# Nanobody variants against an Enterococcus YbaK domain protein

The starting design is a 117-residue nanobody that sits across loops and helices of a YbaK/aminoacyl-tRNA synthetase-associated domain-containing protein from Enterococcus. All structures and changes in binding here come from computation, not experiment.

Target sequence: MGKATDTEVYQLLEKWQIPYERVDHQAVYTVAEIDFSIDGSDVKNLLMKSKKTKNYYFVICPGKKQLDIKGLAKALGERHLSFASEAELFELLGLERGSVTPLALPHDTERQITVIIDETIDQTKKIGFHPNTNTATLVIAFSDFRKFLANLAIEPKYLSIPAKQREA

Starting nanobody: EVQLVESGGGLVQPGGSLTLSCAASGFTVSRNAMAWYRQAPGKKRELVAFINSRGRIDYMDSVKGRFTISRDNAKNSVYLQMNSLRAEDTAVYYCAAFLKSSDNPSWGQGTLVTVSS

Predicted structure:
């Protein structure tokens, strides 16, 4: 219910014996502000909603993919998707703008969020996520990210998330 | 102290029915998301059905129309009515609660359902 903290992330990862590497950096609010690299897949994290069905989706896709929102809605059987508001992000996950991360999923105690992972992400590599703050990135093996989700009893859906066609 | 106690498992023939019960103590069922999971030998645990505090209910595709999740707030319990049982429904069934006070789900000990002739 309250604000998600980085401390709770470290405690969970250590409790569940999930190794991580921490990269500290200045606050990042957009992909354009990223000026460091991690040894792993570059992804973006989006909390999306359907007003009609009241479903929420946490979408993890390659950072450079231009998301086709209409295509994703169709693949999920939804008429329309939009991004969740800052108020909804805080209410569901305890997160502020710029800190969207699946590491806050323990806050979804009503189980309102379906996790969608782009199947094109290389699951043999590491992946980076904020630890509920946007001044650090934790780098973990994708297999350990699966372990994190399993400890929460979350079964993500894997699909090839549609991309907008690039203009010629 | 949070406790979840499942009951109602057993041996049943294909096409038969069972009702599973999950008695909860230490928290209020109606204020939390509750679920049934199952795990067959050699397989990963999978979500069967859930009901949250706002009344949203969902089922895995293979059980839709055959299984019904419900709760009884006066008894602080959650139920899974299983009809038209099939051999592939054989598993240990677990009740789960998703509490704001806990980092991970609270689990019962499980109840075995065997569907066999």
């Amino acid at each position: 219910m309250g604000k998600a903290t980085d401390t709770e992330v470290y405690q969970l990862l250590e409790k569940w014996q999930i190794p991580y590497e921490r990269v500290d950096h200045q606050a990042v609010y957009t992909v354009a502000e990223i000026d460091f690299s991690i040894d792993g897949s570059d992804v973006k994290n989006l909390l999306m909603k359907s007003k009609k069905t009241k479903n929420y989706y946490f979408v993890i896709c390659p950072g450079k993919k231009q998301l086709d929102i209409k295509g994703l809605a169709k693949a999920l059987g939804e008429r329309h998707l939009s991004f969740a508001s800052e108020a909804e992000l805080f209410e569901l996950l305890g997160l502020e703008r710029g800190s969207v991360t699946p590491l806050a999923l323990p806050h979804d105690t009503e189980r309102q969020i379906t996790v969608i992972i782009d199947e094109t992400i290389d699951q043999t590599k590491k992946i980076g996520f904020h630890p509920n703050t946007n001044t650090a990135t934790l780098v973990i093996a994708f297999s350990d990210f699966r372990k994190f989700l399993a400890n929460l009893a979350i079964e993500p859906k894997y699909l090839s998330i549609p991309a907008k066609q690039r203009e010629a | 102290e949070v406790q979840l106690v499942e009951s109602g498992g057993g041996l049943v023939q294909p096409g038969g029915s069972l009702t599973l019960s999950c008695a909860a103590s230490g928290f209020t069922v109606s204020r939390n998301a509750m679920a049934w999971y199952r795990q067959a030998p050699g397989k990963k645990r999978e979500l069967v059905a859930f009901i949250n505090s706002r009344g949203r209910i969902d089922y895995m595709d293979s059980v839709k129309g055959r299984f019904t999740i419900s709760r009884d707030n006066a008894k602080n319990s959650v139920y899974l009515q299983m009809n038209s049982l099939r051999a592939e429904d054989t598993a240990v069934y677990y009740c789960a609660a998703f509490l704001k006070s806990s980092d991970n789900p609270s689990w019962g000990q499980g109840t075995l359902v065997t569907v066999s002739s």

Numbering is sequential along each chain and follows no antibody scheme. The binder's Ala33 in CDR1 and Asn52 and Ser53 in CDR2 gather around target Glu110. CDR3 runs from target Thr109 and Arg111 to the helical residues Leu12, Trp16 and Leu152, while the binder's framework residues Tyr37 and Trp107 rest against target Ala153. Each variant is compared with the baseline, the best design so far.

## Across the CDR loops

Variant 1 carries R56D and F98R. Binder Arg56 hydrogen-bonds to target Asn55, and Phe98 lies against target Arg111. Predicted binding is greatly reduced, and the nanobody cannot be placed reliably. Aspartate may be too short to reach Asn55, and the new arginine may repel Arg111, but the effects cannot be separated.

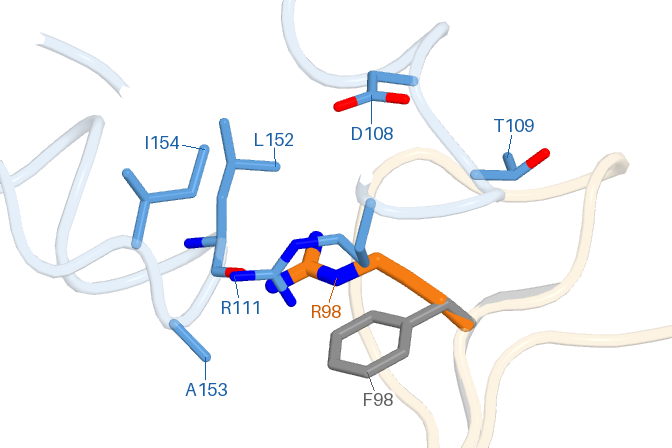
F98R laid onto the baseline pose near target Arg111, with the old side chain gray, the new one orange and target residues blue. Here and below, any dashes link polar atoms that lie close in one sampled model; the text counts only contacts that most of the models share.

Variant 2 combines R31S in CDR1 with S102R in CDR3. Binder Arg31 only grazes target Glu110, and Ser102 has no lasting contact. The variant scores above the start and becomes the baseline. Neither new residue touches the target consistently, so the contacts do not explain the gain.

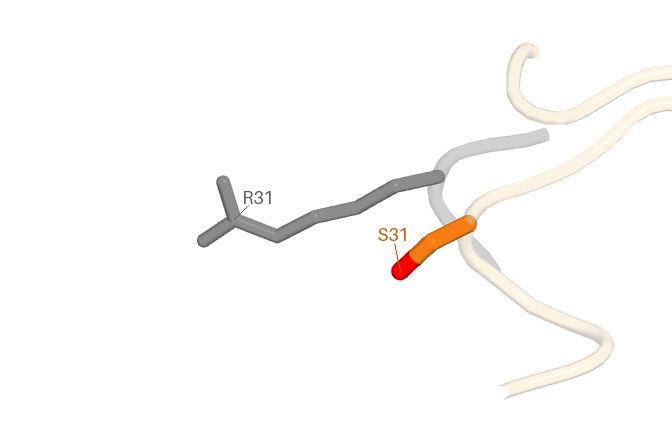
R31S, with no target residue near enough to be drawn.

Variant 3 makes the CDR3 replacements N104G and P105A. Binder Asn104 rests on target Trp16 and hydrogen-bonds to the backbone of target Asn151, while Pro105 meets target Leu152. The modelled interface deteriorates sharply, leaving no dependable pose. Both replacements trim side chains and free the backbone, which may together leave the loop too loose.

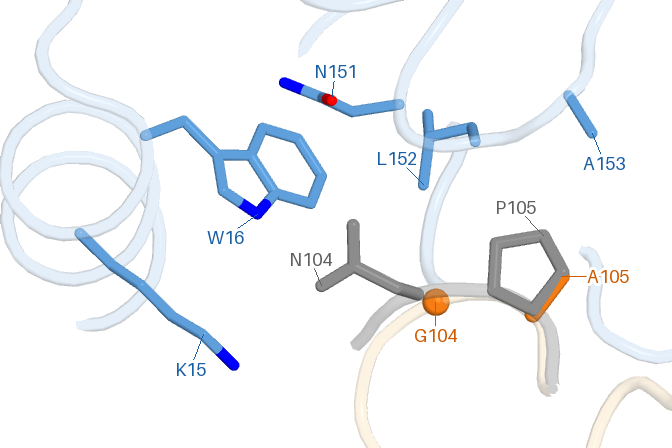
N104G and P105A laid onto the baseline pose beside target Trp16, Asn151 and Leu152.

Variant 4 pairs R54N with N104Q. In the current baseline, binder Arg54 only brushes target Glu91 and Glu110, and Asn104 contacts target Trp16 and Asn151. Predicted binding is improved, and both replacements carry forward. Asn54 lightly touches Glu110, while Gln104 stays against Trp16 without the hydrogen bond to Asn151. That bond appears dispensable, although no new contact accounts for the improvement.

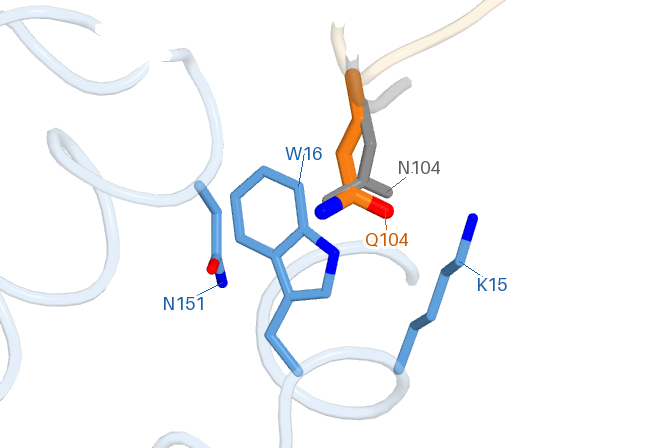
N104Q beside target Lys15, Trp16 and Asn151.

## Around target Glu110, Asn55 and Trp16

Variant 5 introduces A33N and S53Y. Binder Ala33 sits against target Glu110, to which Ser53 hydrogen-bonds through both backbone and side chain. This design is far inferior by the score and has no trustworthy placement. Both new side chains are larger, so crowding around the glutamate is a plausible cause, as is losing the serine hydroxyl.

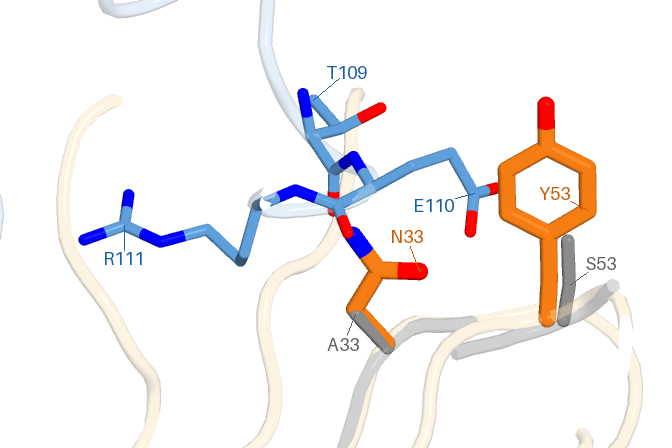
A33N and S53Y laid onto the baseline pose around target Thr109, Glu110 and Arg111.

In variant 6, the replacements are R56D and Q104G. Binder Arg56 lies along target Asn55, hydrogen-bonding to it and to the backbone of target Lys54. Gln104 leans on target Trp16. A much weaker binder is expected, and its position is unresolved. Aspartate lacks arginine's reach and hydrogen-bond donors, which could explain this result and that of variant 1, though neither isolates R56D.

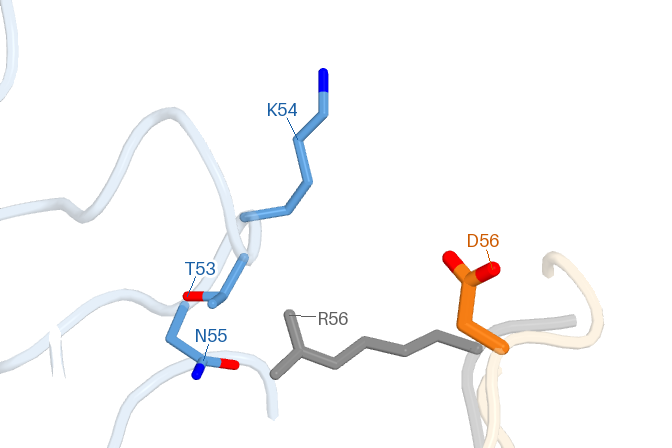
R56D laid onto the baseline pose next to target Thr53, Lys54 and Asn55.

Variant 7 has S53N and Q104L, changing the binder serine that bonds to target Glu110 and the glutamine beside target Trp16. It scores far below the baseline, with no reliable contacts to inspect. Leucine is ordinarily a reasonable neighbor for tryptophan, so suspicion falls on asparagine disturbing the close hydrogen bonding at Glu110. The leucine may still contribute.

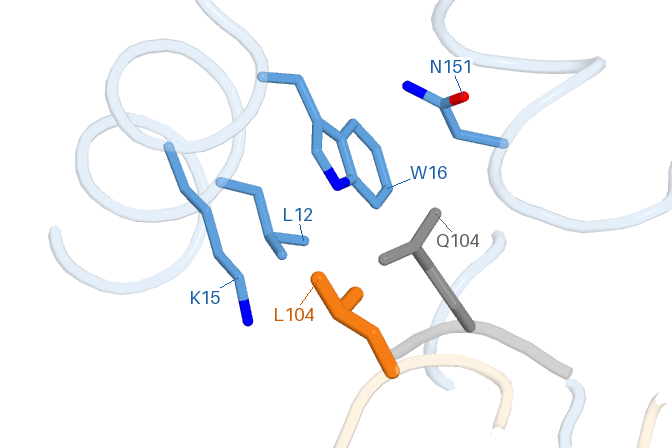
Q104L with target Leu12, Lys15, Trp16 and Asn151.

Variant 8 brings in aromatic rings through N52W and P105Y. Binder Asn52 lies against target Glu110 and bonds to its backbone, while Pro105 touches target Leu152. Predicted binding falls steeply, and no convincing complex emerges. Tryptophan probably cannot reproduce the small amide's hydrogen bond in the same space, and tyrosine gives up proline's backbone constraint.

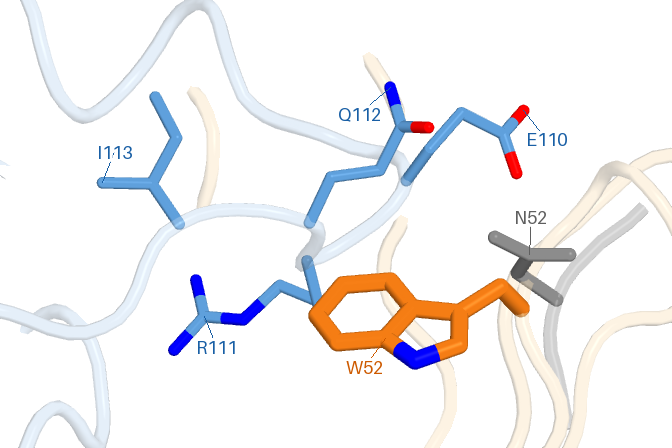
N52W laid onto the baseline pose near target Glu110, Arg111 and Gln112.

## CDR3 and the target helices

Variant 9 joins Q104L to P105M, where the binder's glutamine meets target Trp16 and its proline meets target Leu152. The result is much inferior by the score, and the binding geometry is uncertain. Hydrophobic side chains alone seem insufficient here, perhaps because flexible methionine cannot shape the loop as proline does.

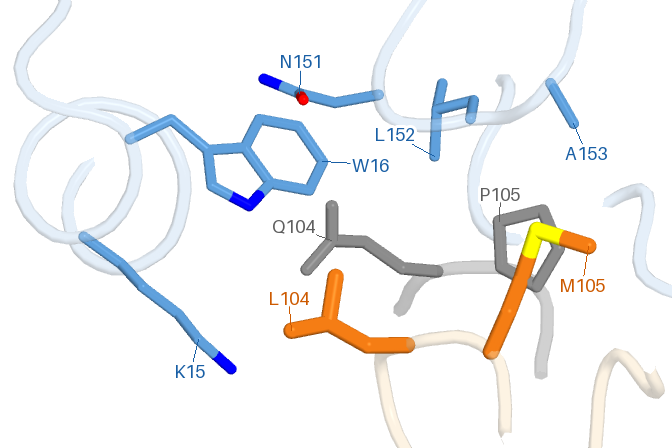
Q104L and P105M near target Trp16, Asn151 and Leu152.

Variant 10 carries D103W and Q104G. Binder Asp103 touches target Leu12 and forms a salt bridge with target Lys15, while Gln104 rests on target Trp16. The modelled interface improves, making this the baseline. Trp103 spreads across target Met1, Glu8, Leu12, Pro106 and His107. Gly104 only skims target Asn151 and Leu152, and binder Arg56 loses its packing against target Asn55 but keeps the hydrogen bond.

The broad indole ring likely buries enough surface to outweigh the lost salt bridge, though glycine may help it settle. Gly104 also occurs in variants 3 and 6, so its presence alone does not decide the outcome.

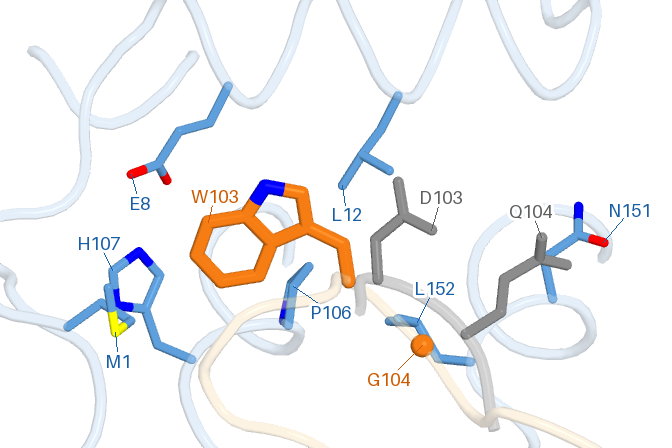
D103W and Q104G among target Met1, Glu8, Leu12, Pro106, His107 and Leu152.

Variant 11 makes F98H and G104A. Binder Phe98 lies against target Thr109 and Arg111, and Gly104 has only glancing contact with target Asn151 and Leu152. Predicted binding is reduced. His98 keeps both neighbors and adds a hydrogen bond to Arg111, Ala104 grazes target Trp16 and Asn151, and binder Lys100 loses its packing on Thr109. The new bond may not repay the loss of a larger nonpolar ring, or alanine may shift the loop.

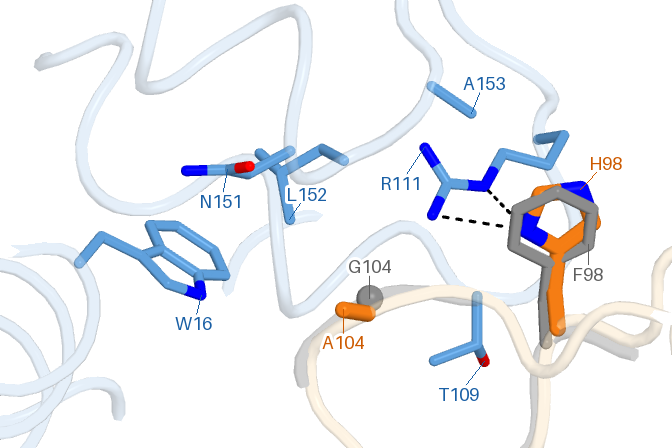
F98H and G104A with target Trp16, Thr109, Arg111 and Asn151.

Variant 12 combines W103N and P105S. Binder Trp103 covers the patch around target Leu12 and Pro106, while Pro105 now contacts target Leu152 and Ala153. The variant scores far below the baseline and lacks a credible pose. Small polar side chains are probably poor substitutes for rings on these largely nonpolar surfaces.

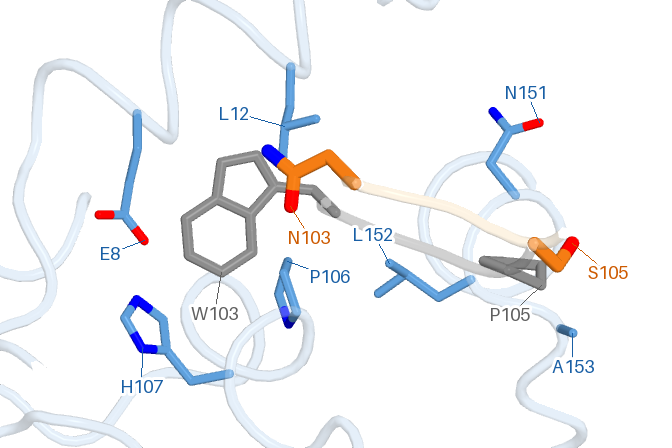
W103N and P105S near target Leu12, Pro106, Leu152 and Ala153.

Variant 13 changes the same binder residues, with the same target partners, through W103P and P105A. It is expected to be a weaker binder. Pro103 reaches only target Leu12, and Ala105 just brushes target Asn151 and Ala153. Elsewhere, binder Leu47 gains a backbone hydrogen bond to target Glu155, and binder Phe98 picks up Ala153. These additions apparently fall short of the lost packing, though this nonpolar pair fares less badly than the preceding polar one.

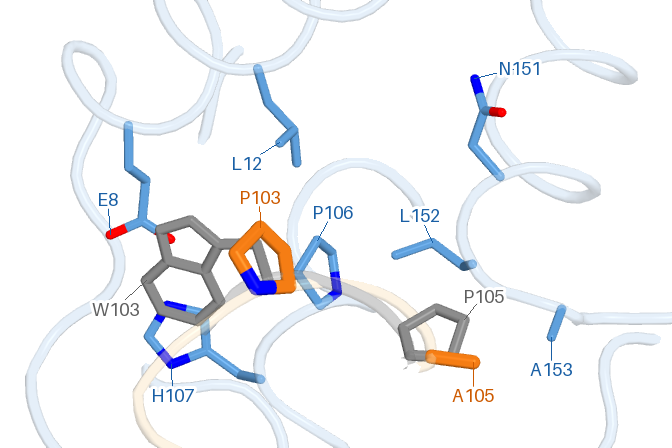
W103P and P105A near target Leu12, His107, Asn151 and Ala153.

## The target loop and its flanking surfaces

Variant 14 introduces A33F and R56F. Binder Ala33 abuts target Glu110, and Arg56 hydrogen-bonds to target Asn55. The modelled interface deteriorates severely, with no well-defined arrangement remaining. A phenyl ring may overfill position 33, consistent with variant 5, and at position 56 it cannot supply the hydrogen bond.

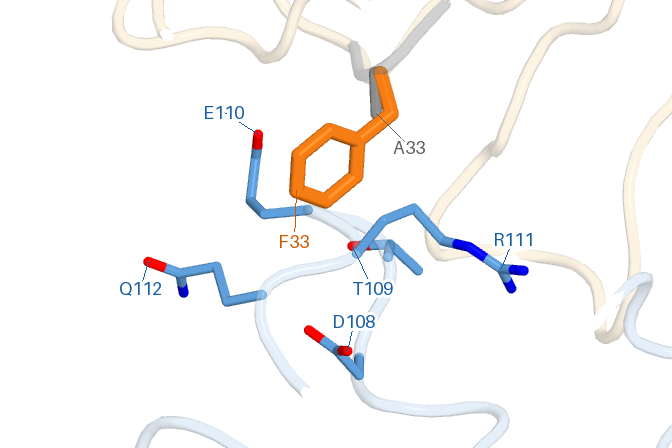
A33F laid onto the baseline pose beside target Thr109, Glu110 and Arg111.

Variant 15 pairs R56D with F98N. Binder Arg56 bonds to target Asn55, and Phe98 covers target Thr109 and Arg111. Predicted binding is far below that of the baseline, and the nanobody's placement is unclear. Asparagine offers less packing surface than phenylalanine, but R56D has now accompanied a large loss with each of its partners and could be sufficient alone.

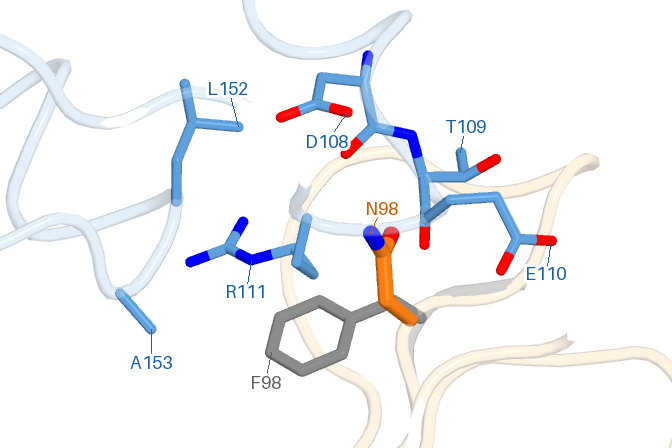
F98N laid onto the baseline pose near target Thr109, Arg111 and Ala153.

Variant 16 carries W103Q and P105S, replacing the binder tryptophan over target Leu12 and Pro106 and the proline against target Leu152 and Ala153. It is far inferior by the score, without a dependable model of the complex. Glutamine is longer than the asparagine of variant 12, yet the pair fares similarly, suggesting that reach does not substitute for nonpolar surface and loop rigidity.

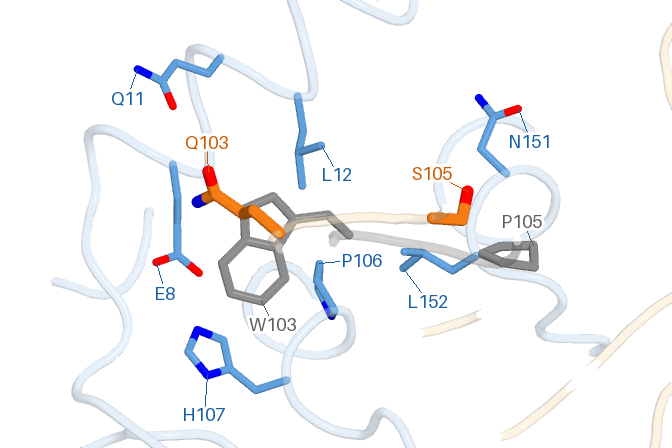
W103Q and P105S with target Glu8, Leu12, Pro106, His107 and Leu152.

## The whole interface

Variant 10 ranks highest overall and scores far above the start, with moderate confidence in its predicted interface. Its net replacements are R31S, R54N, S102R, D103W and N104G.

Final nanobody: EVQLVESGGGLVQPGGSLTLSCAASGFTVSSNAMAWYRQAPGKKRELVAFINSNGRIDYMDSVKGRFTISRDNAKNSVYLQMNSLRAEDTAVYYCAAFLKSRWGPSWGQGTLVTVSS

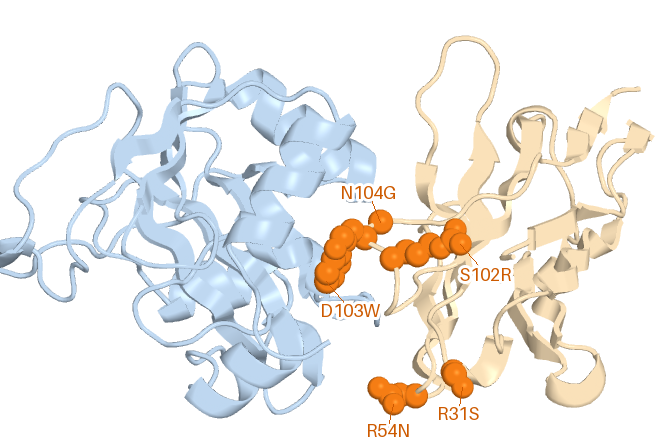
The final complex, with the target pale blue, the binder pale orange and side chains that differ from the start as orange spheres.

Because replacements come in pairs, preferences at single positions remain inferences. Around target Glu110, the predictions favor compact binder residues: Ala33 for close packing, and Asn52 and Ser53 for hydrogen bonds. They also favor a long hydrogen-bond donor, Arg56, facing target Asn55.

In CDR3 they favor rings: Phe98 against target Thr109 and Arg111, Trp103 across the patch around target Leu12 and Pro106, and Pro105 against target Leu152 and Ala153. The binder's Tyr37, Lys100 and Trp107 add contacts but are never varied. Positions 31, 54 and 102 accept changes while making little contact, and 104 can be glycine beside Trp103.

The combinations to avoid, by these predictions, add bulk around target Glu110, put aspartate or phenylalanine at binder position 56, exchange the aromatic residues at 98 and 103 for smaller or more polar ones, or remove the proline at 105.